The target was the valyl-tRNA synthetase modifier from the Straboviridae, a family of bacteriophages, and the sequence used may be only one domain of it. Its binding site was mostly helical, with exposed hydrophobic side chains, several acidic groups and a short loop. The binder was a nanobody.

Target sequence: MKYLIALLFVPMISIGTPMEDAINAAKYFCKEDKECIDILAIELDSSYYEGTKDSKNKNKYAALKKKETSLEDLCEKAPDSGICETYKLALMERYIAGITR

Starting nanobody: QVQLQESGGGSVQAGGSLKLSCAASGRTSNIRAMGWFRQAPGQDREFVATILWNGYIKYADSVKGRFTISRDNAKNTGYLQMNSLKPEDTAVYYCAASNFPLYWKAEYVWYWGQGTQVTVSS

Folding the sequences together gives this model.
């Protein structure tokens, strides 16, 4: 998968609750901007939660593929494609963490 | 591609009200933020208000308590209710949208509408 290398750009080690992991990932993008952190952490944690709901799916491979496809156009027309692609990979990493729980 | 179309601009006396609409069409499923910026002559575009996919709302300090942003997801349409209008609210109002939830700077806007004039006379 083309996202395997990019998982190395986002903290992959779980050191707390799922929300704490989402906050830590958001800090990569937001630094010390608390409002930014709060906003991004909500979407990142929602991706994890979506993954946990899909962990009960008998066809996890299809669920994973569906999530990947849902994000494929996320960064089209992004003013900063590098930051957006890194965020897309963070969303995908959080989803994977959820579905593999 | 997303296309944004504003409507509802016009002229009012100070103290009046207007309601702006922004209809989004195209690939709208990835939109994380919809909102409004405005530009007075000789000024940079200034943030006015945004509403995120999860319902989070932020206003510029200059419009808090007077403006209300809302969204109808079924119609892919955002709204800006502008009350207690002042002459300093005179500007071209631009609908803005982004697939990224960082909304408060113009450089993070993916899609712009063409703008609608709002004129508030004393």
């Amino acid at each position: 998968m083309k996202y395997l290398i990019a998982l190395l750009f986002v903290p992959m080690i779980s050191i707390g609750t799922p929300m704490e992991d989402a906050i830590n990932a958001a800090k990569y993008f937001c630094k010390e901007d608390k409002e930014c952190i709060d906003i991004l952490a909500i979407e990142l944690d929602s991706s994890y939660y979506e993954g946990t709901k899909d962990s009960k799916n008998k066809n996890k491979y299809a669920a994973l593929k569906k999530k990947e496809t849902s994000l494929e156009d996320l960064c089209e027309k992004a003013p900063d494609s590098g930051i957006c692609e890194t965020y897309k990979l963070a969303l995908m990493e959080r989803y994977i963490a959820g579905i593999t729980r | 591609q997303v296309q944004l179309q504003e409507s509802g601009g016009g002229s009012v006396q100070a103290g009046g009200s207007l309601k702006l609409s922004c209809a989004a069409s195209g690939r709208t499923s990835n939109i994380r933020a919809m909102g409004w910026f405005r530009q007075a002559p000789g000024q940079d575009r200034e943030f006015v208000a945004t509403i995120l996919w999860n319902g989070y709302i932020k206003y510029a300090d200059s419009v808090k308590g007077r403006f209300t942003i809302s969204r109808d997801n079924a119609k892919n349409t955002g709204y800006l209710q502008m009350n207690s209008l002042k002459p300093e609210d005179t500007a071209v109002y631009y609908c803005a949208a982004s697939n990224f939830p960082l909304y408060w700077k113009a450089e993070y806007v993916w899609y712009w509408g063409q703008g609608t004039q709002v004129t508030v006379s004393s």

Numbering runs sequentially along each chain, without an antibody scheme. All structures and binding effects were predicted from modelled interfaces, and none was measured.

At the start, the nanobody's CDR1 lay near target D73, L74 and E76 and also reached E43. CDR2 faced E35, I39 and E43. CDR3 stretched from C36, I39, L40 and Y87 to the K77, A78 and P79 loop. Each round made one nanobody substitution in the best design so far and was judged against it.

## Round 1: Y111->L

Y111, in CDR3, packed against target K77. With leucine there, predicted binding moved neither up nor down, and the substitution was not kept. L111 had no stable contact, while nanobody W110 picked up target L74 and C75. The tyrosine's packing appeared dispensable.

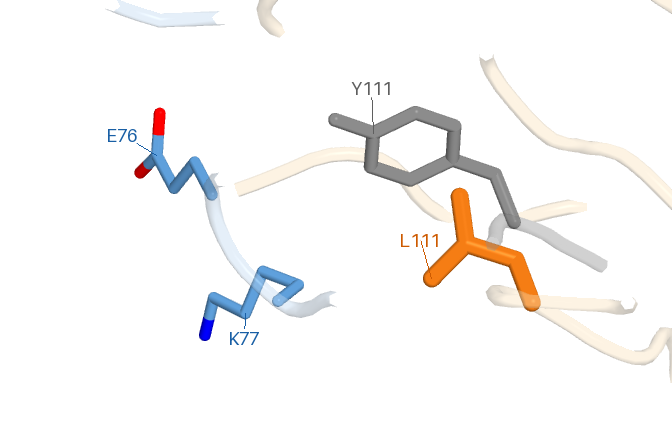
Y111->L beside target E76 and K77, with the old side chain in gray, the new one in orange and target residues in blue. Each close-up shows one of several predicted models, with close polar atoms joined by dashes; the description keeps to bonds found in a majority of the models.

## Round 2: Y103->N

Y103, also in CDR3, had no lasting contact with the target. Asparagine appeared in the model to leave binding unaffected, so tyrosine stayed. N103 made no lasting contact either, suggesting that this position contributed little.

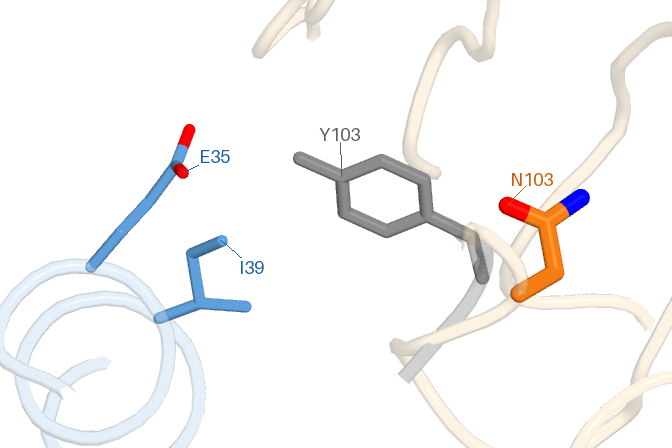
Y103->N with target E35 and I39.

## Round 3: Y111->F

This substitution removed only the hydroxyl from the tyrosine that lay against target K77. The variant was predicted to bind about equally well and was set aside. Both F111 and nanobody W110 lost touch with K77, again implying that packing on this lysine mattered little.

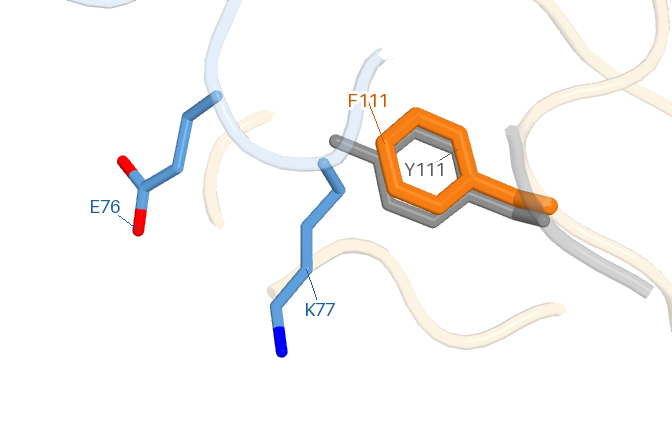
Y111->F near target E76 and K77.

## Round 4: P101->W

P101, in CDR3, sat against target I39, L40 and Y87. Following its replacement by tryptophan, binding was expected to be weaker, and proline was retained. No reliable binding arrangement emerged. The large indole may not have fitted, or the loop may have needed proline's rigidity.

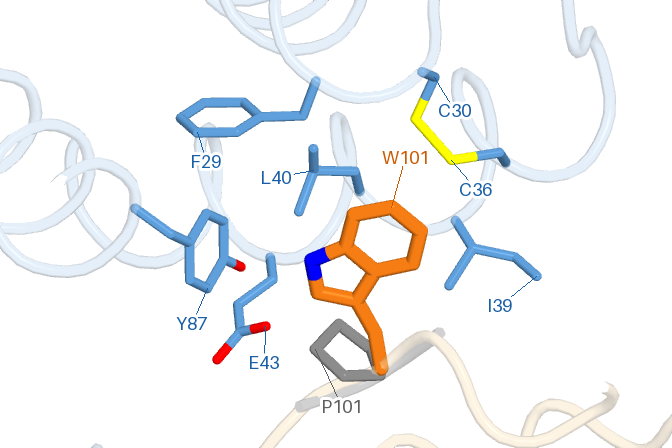
P101->W among target F29, C36, I39, L40, E43 and Y87.

## Round 5: Y108->R

Y108, in CDR3, only grazed target P79. Predicted binding showed no clear shift with arginine, which was not adopted. R108 grazed P79 too, so the position was probably too peripheral for its charge to matter.

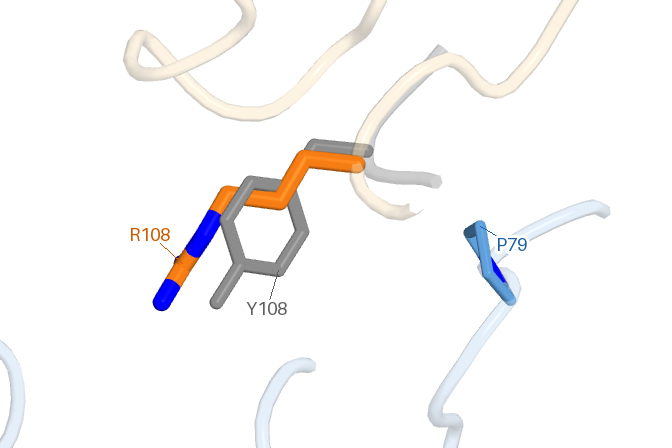
Y108->R beside target P79.

## Round 6: F100->S

F100, in CDR3, rested against target Y87. Serine appeared to impair binding in the model and was discarded. The variant could not be placed on the target with confidence. A small polar side chain presumably could not replace the contact between two aromatic rings.

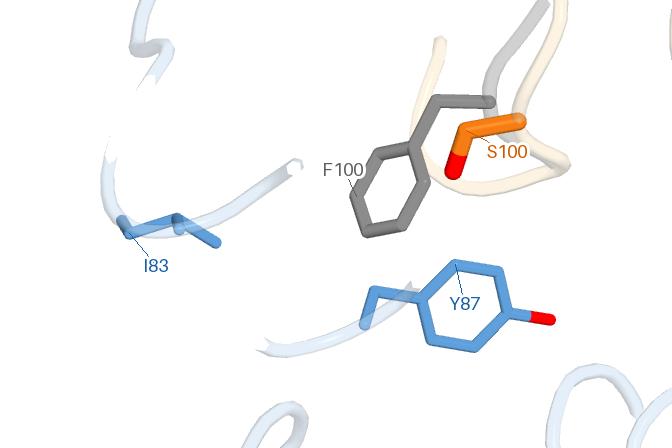
F100->S with target I83 and Y87.

## Round 7: K58->T

K58, in CDR2, packed against target E35 and formed a salt bridge with it. The threonine variant was predicted to bind less well, so lysine stayed. The model found no dependable pose. Short, neutral threonine could not form a salt bridge, a likely cause of the decline.

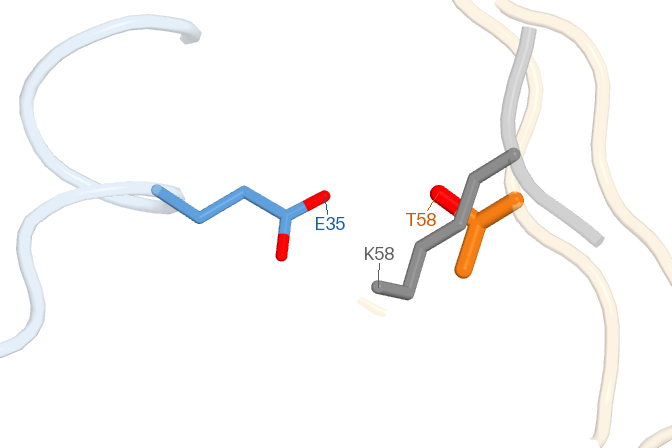
K58->T opposite target E35.

## Round 8: Y56->T

Y56, in CDR2, hydrogen-bonded to target E35 and touched I39. After the change to threonine, the target was expected to be bound about as well as before, and the design stayed as it was. T56 kept neither contact. Even a visible hydrogen bond could apparently be expendable, perhaps because nanobody K58 also engaged E35.

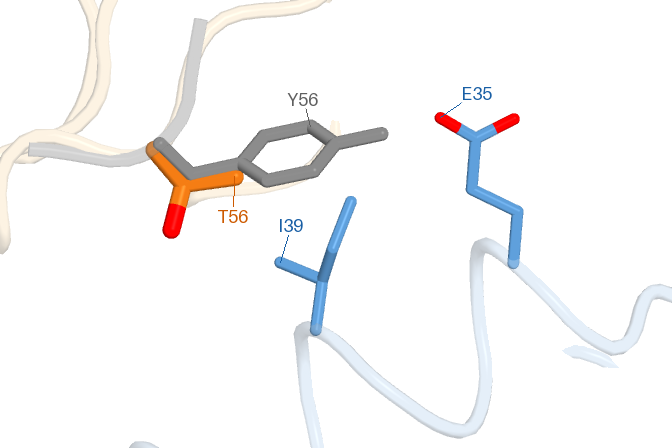
Y56->T near target E35 and I39.

## Round 9: W53->R

W53, in CDR2, lay against target E43. With arginine, predicted binding went up, and this became the best design so far. R53 formed a salt bridge with E43, and a positive partner probably suited that carboxylate better than an indole had. Elsewhere in the nanobody, N30 gained a hydrogen bond to the backbone of target S70, and R32 stopped packing against E43.

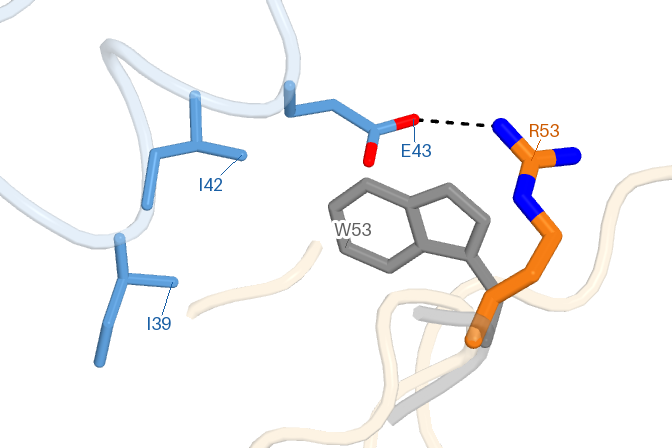
W53->R with target I39, I42 and E43.

## Round 10: P101->L

In the design carrying R53, P101 contacted target L40 and Y87. Leucine was modelled as impairing binding and was dropped. L101 touched I39, L40 and E43 but not Y87, and nanobody N30 lost its bond to S70. Hydrophobicity alone did not seem to replace proline's shape.

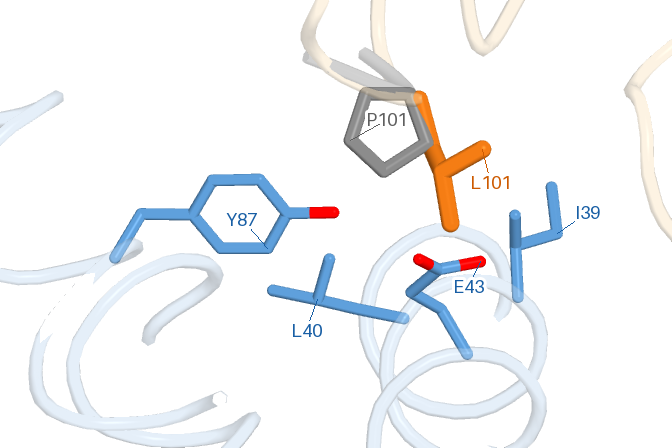
P101->L among target I39, L40, E43 and Y87.

## Round 11: K58->Y

K58 still held its salt bridge with target E35. The tyrosine variant probably bound worse, according to the prediction, and was not kept. No convincing pose was obtained. Neither a small nor a large neutral residue had replaced lysine, which pointed to its charge as the useful feature.

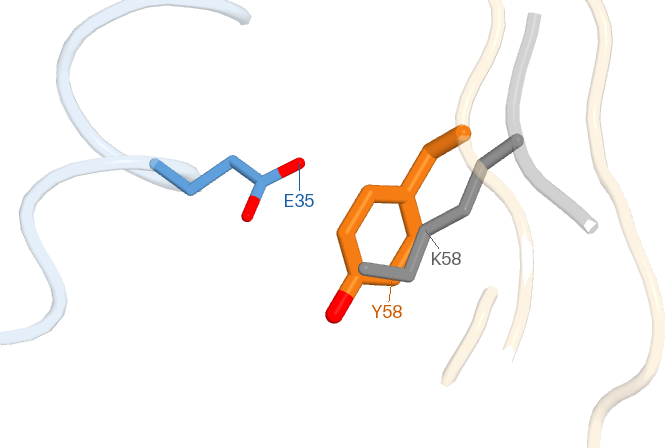
K58->Y opposite target E35.

## Round 12: N54->T

N54, in CDR2, only brushed target I39, I42 and E43. Following the switch to threonine, binding was expected to be stronger, and T54 was carried forward with R53. It packed against I42, while nanobody P101 gained contact with E43. Threonine's methyl group plausibly suited the isoleucine better than a polar amide did.

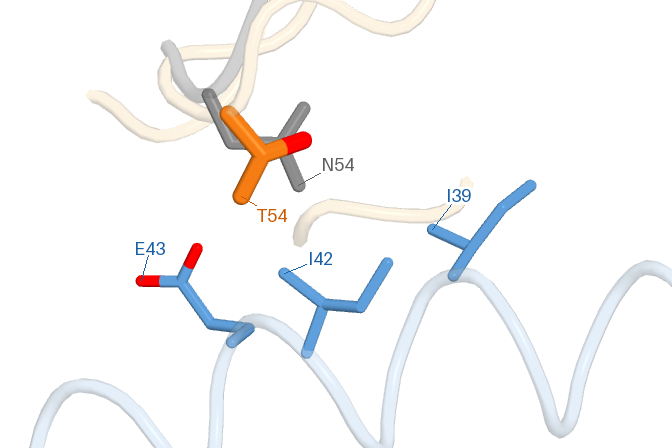
N54->T beside target I39, I42 and E43.

## Round 13: Y111->R

Y111 still leaned against target K77. Arginine sent predicted binding downward, so tyrosine remained. R111 put a positive charge close to the lysine, and new contacts elsewhere, including a salt bridge from nanobody R27 to target E76, did not compensate. Since leucine and phenylalanine had been tolerated earlier, repulsion was the likely cause.

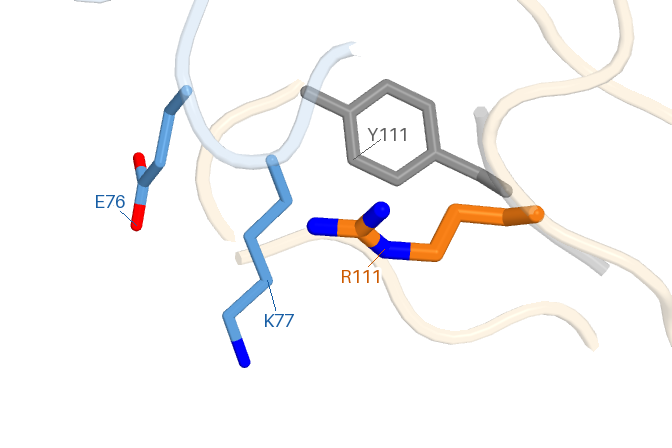
Y111->R near target E76 and K77.

## Round 14: N30->D

N30, in CDR1, hydrogen-bonded to the backbone of target S70 and packed against L74. Aspartate appeared to impair modelled binding severely and was rejected. D30 held no stable contact. Nanobody R32, R53 and T54 also lost interactions with target Y87, E43 and I42, respectively. Aspartate lacks the amide's hydrogen-bond donor and brought a negative charge near target D73, and either could have unsettled the interface.

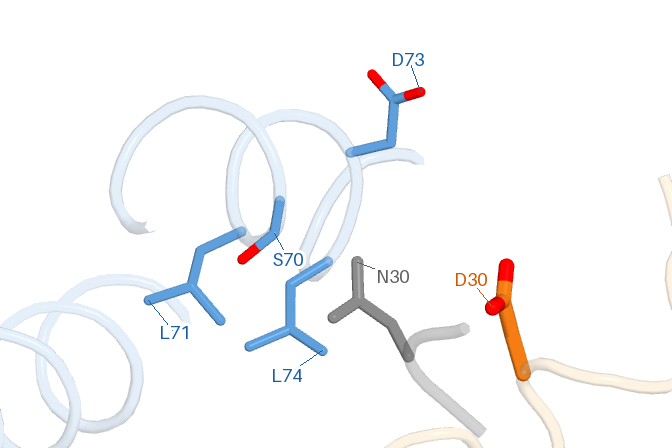
N30->D with target S70, L71, D73 and L74.

## Round 15: W110->V

W110, in CDR3, covered target K77, A78, P79 and C84. The valine variant was predicted to bind more weakly and was left behind. V110 reached only K77, and was probably too short to span the loop and C84.

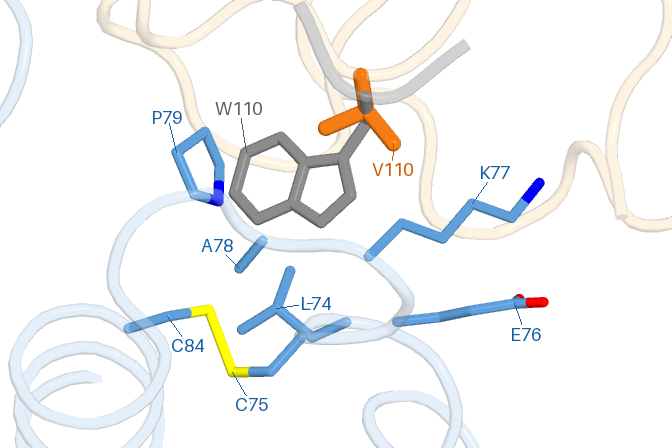
W110->V beside target K77, A78, P79 and C84.

## Round 16: P101->A

P101 now touched target L40, E43 and Y87. With alanine in its place, the target was expected to be bound less well, and proline stayed. A101 touched only E43, and nanobody R53 lost its salt bridge. With both smaller and larger residues faring worse, proline's fit or its backbone restraint seemed important.

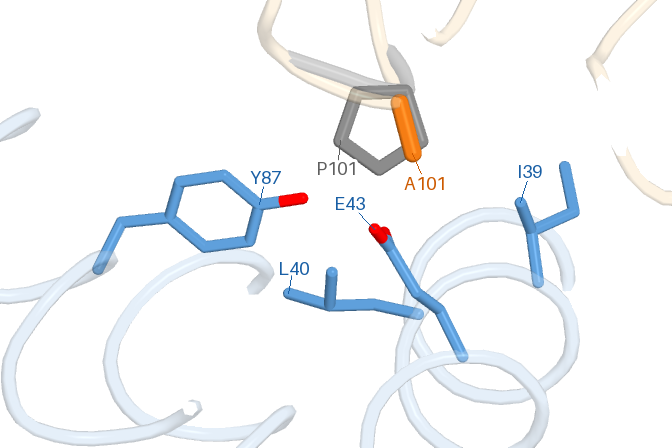
P101->A among target I39, L40, E43 and Y87.

## Round 17: L102->G

L102, in CDR3, packed against target C36 and I39. Predicted binding fell with glycine, which was not retained. G102 merely skimmed I39 and L40, and nanobody W104 lost contact with I39. Removing the side chain probably uncovered hydrophobic surface and loosened the loop.

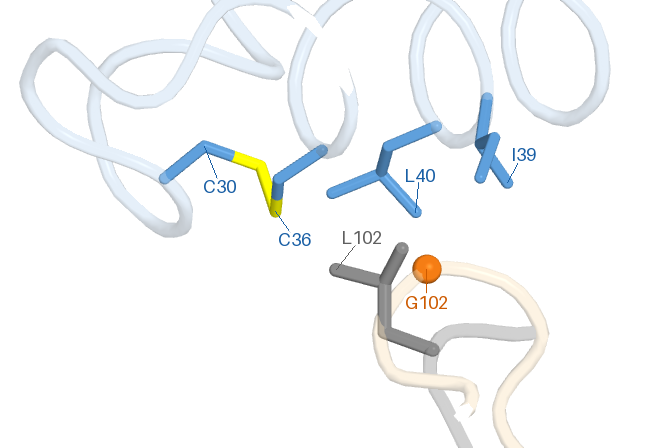
L102->G near target C36, I39 and L40.

## Round 18: W110->F

W110 still spanned target K77, A78, P79 and C84. Phenylalanine appeared to enhance binding in the model, and it joined R53 and T54 in the best design so far. F110 kept the same partners, and nanobody F100 gained contact with target I83. The smaller ring may have let CDR3 settle closer while offering the coverage that valine lacked.

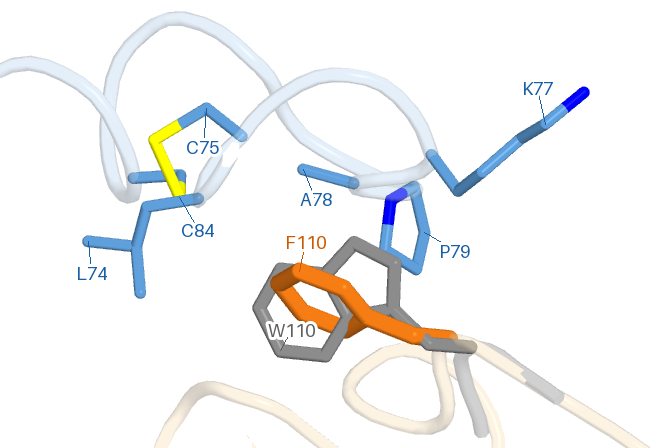
W110->F beside target K77, A78, P79 and C84.

## Round 19: P101->L

Leucine was tried again, now alongside T54 and F110, with P101 resting on target L40, E43 and Y87. The variant was predicted to bind far worse, and proline was kept. L101 again traded Y87 for I39. That loss may have contributed, but the contacts did not explain why the penalty was larger this time.

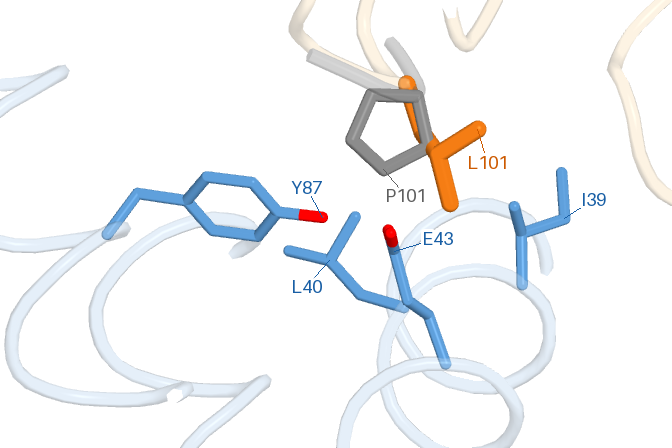
P101->L with target I39, L40, E43 and Y87.

## The resulting design

The best design overall carried W53->R, N54->T and W110->F. It was predicted to bind far better than the starting nanobody, although confidence in its modelled interface was only moderate.

Final nanobody: QVQLQESGGGSVQAGGSLKLSCAASGRTSNIRAMGWFRQAPGQDREFVATILRTGYIKYADSVKGRFTISRDNAKNTGYLQMNSLKPEDTAVYYCAASNFPLYWKAEYVFYWGQGTQVTVSS

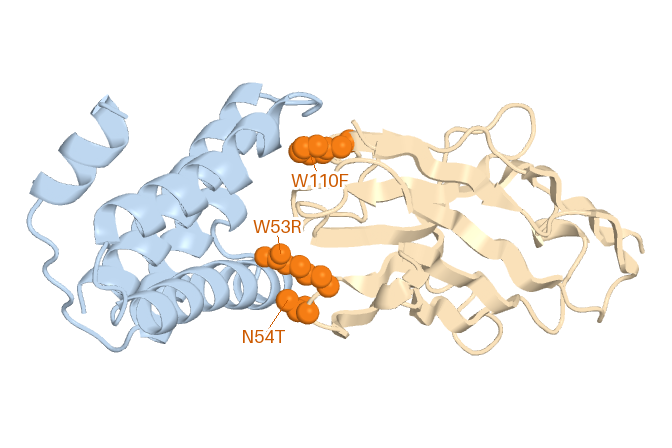
The whole final complex, with the target in pale blue, the nanobody in pale orange and the side chains that differ from the start as orange spheres.

The predictions favored a hydrophobic CDR3 core on this target. It needed phenylalanine at 100 against target I83 and Y87, proline at 101 against L40 and Y87, and leucine at 102 against C36. At 110 they favored an aromatic ring across the target's loop and C84, with phenylalanine ahead of tryptophan.

Around that core, they favored positive side chains at nanobody positions 53 and 58, facing target E43 and E35. They also favored threonine at 54 against I42, and a neutral amide at 30 bonding to the S70 backbone. Nanobody positions 56, 103 and 108 tolerated the substitutions tried, and 111 accepted uncharged ones.

The changes predicted to hurt, and so best avoided, were replacing P101, removing the charge at 58, putting small residues at 100, 102 or 110, and placing a negative charge at 30 or a positive one at 111.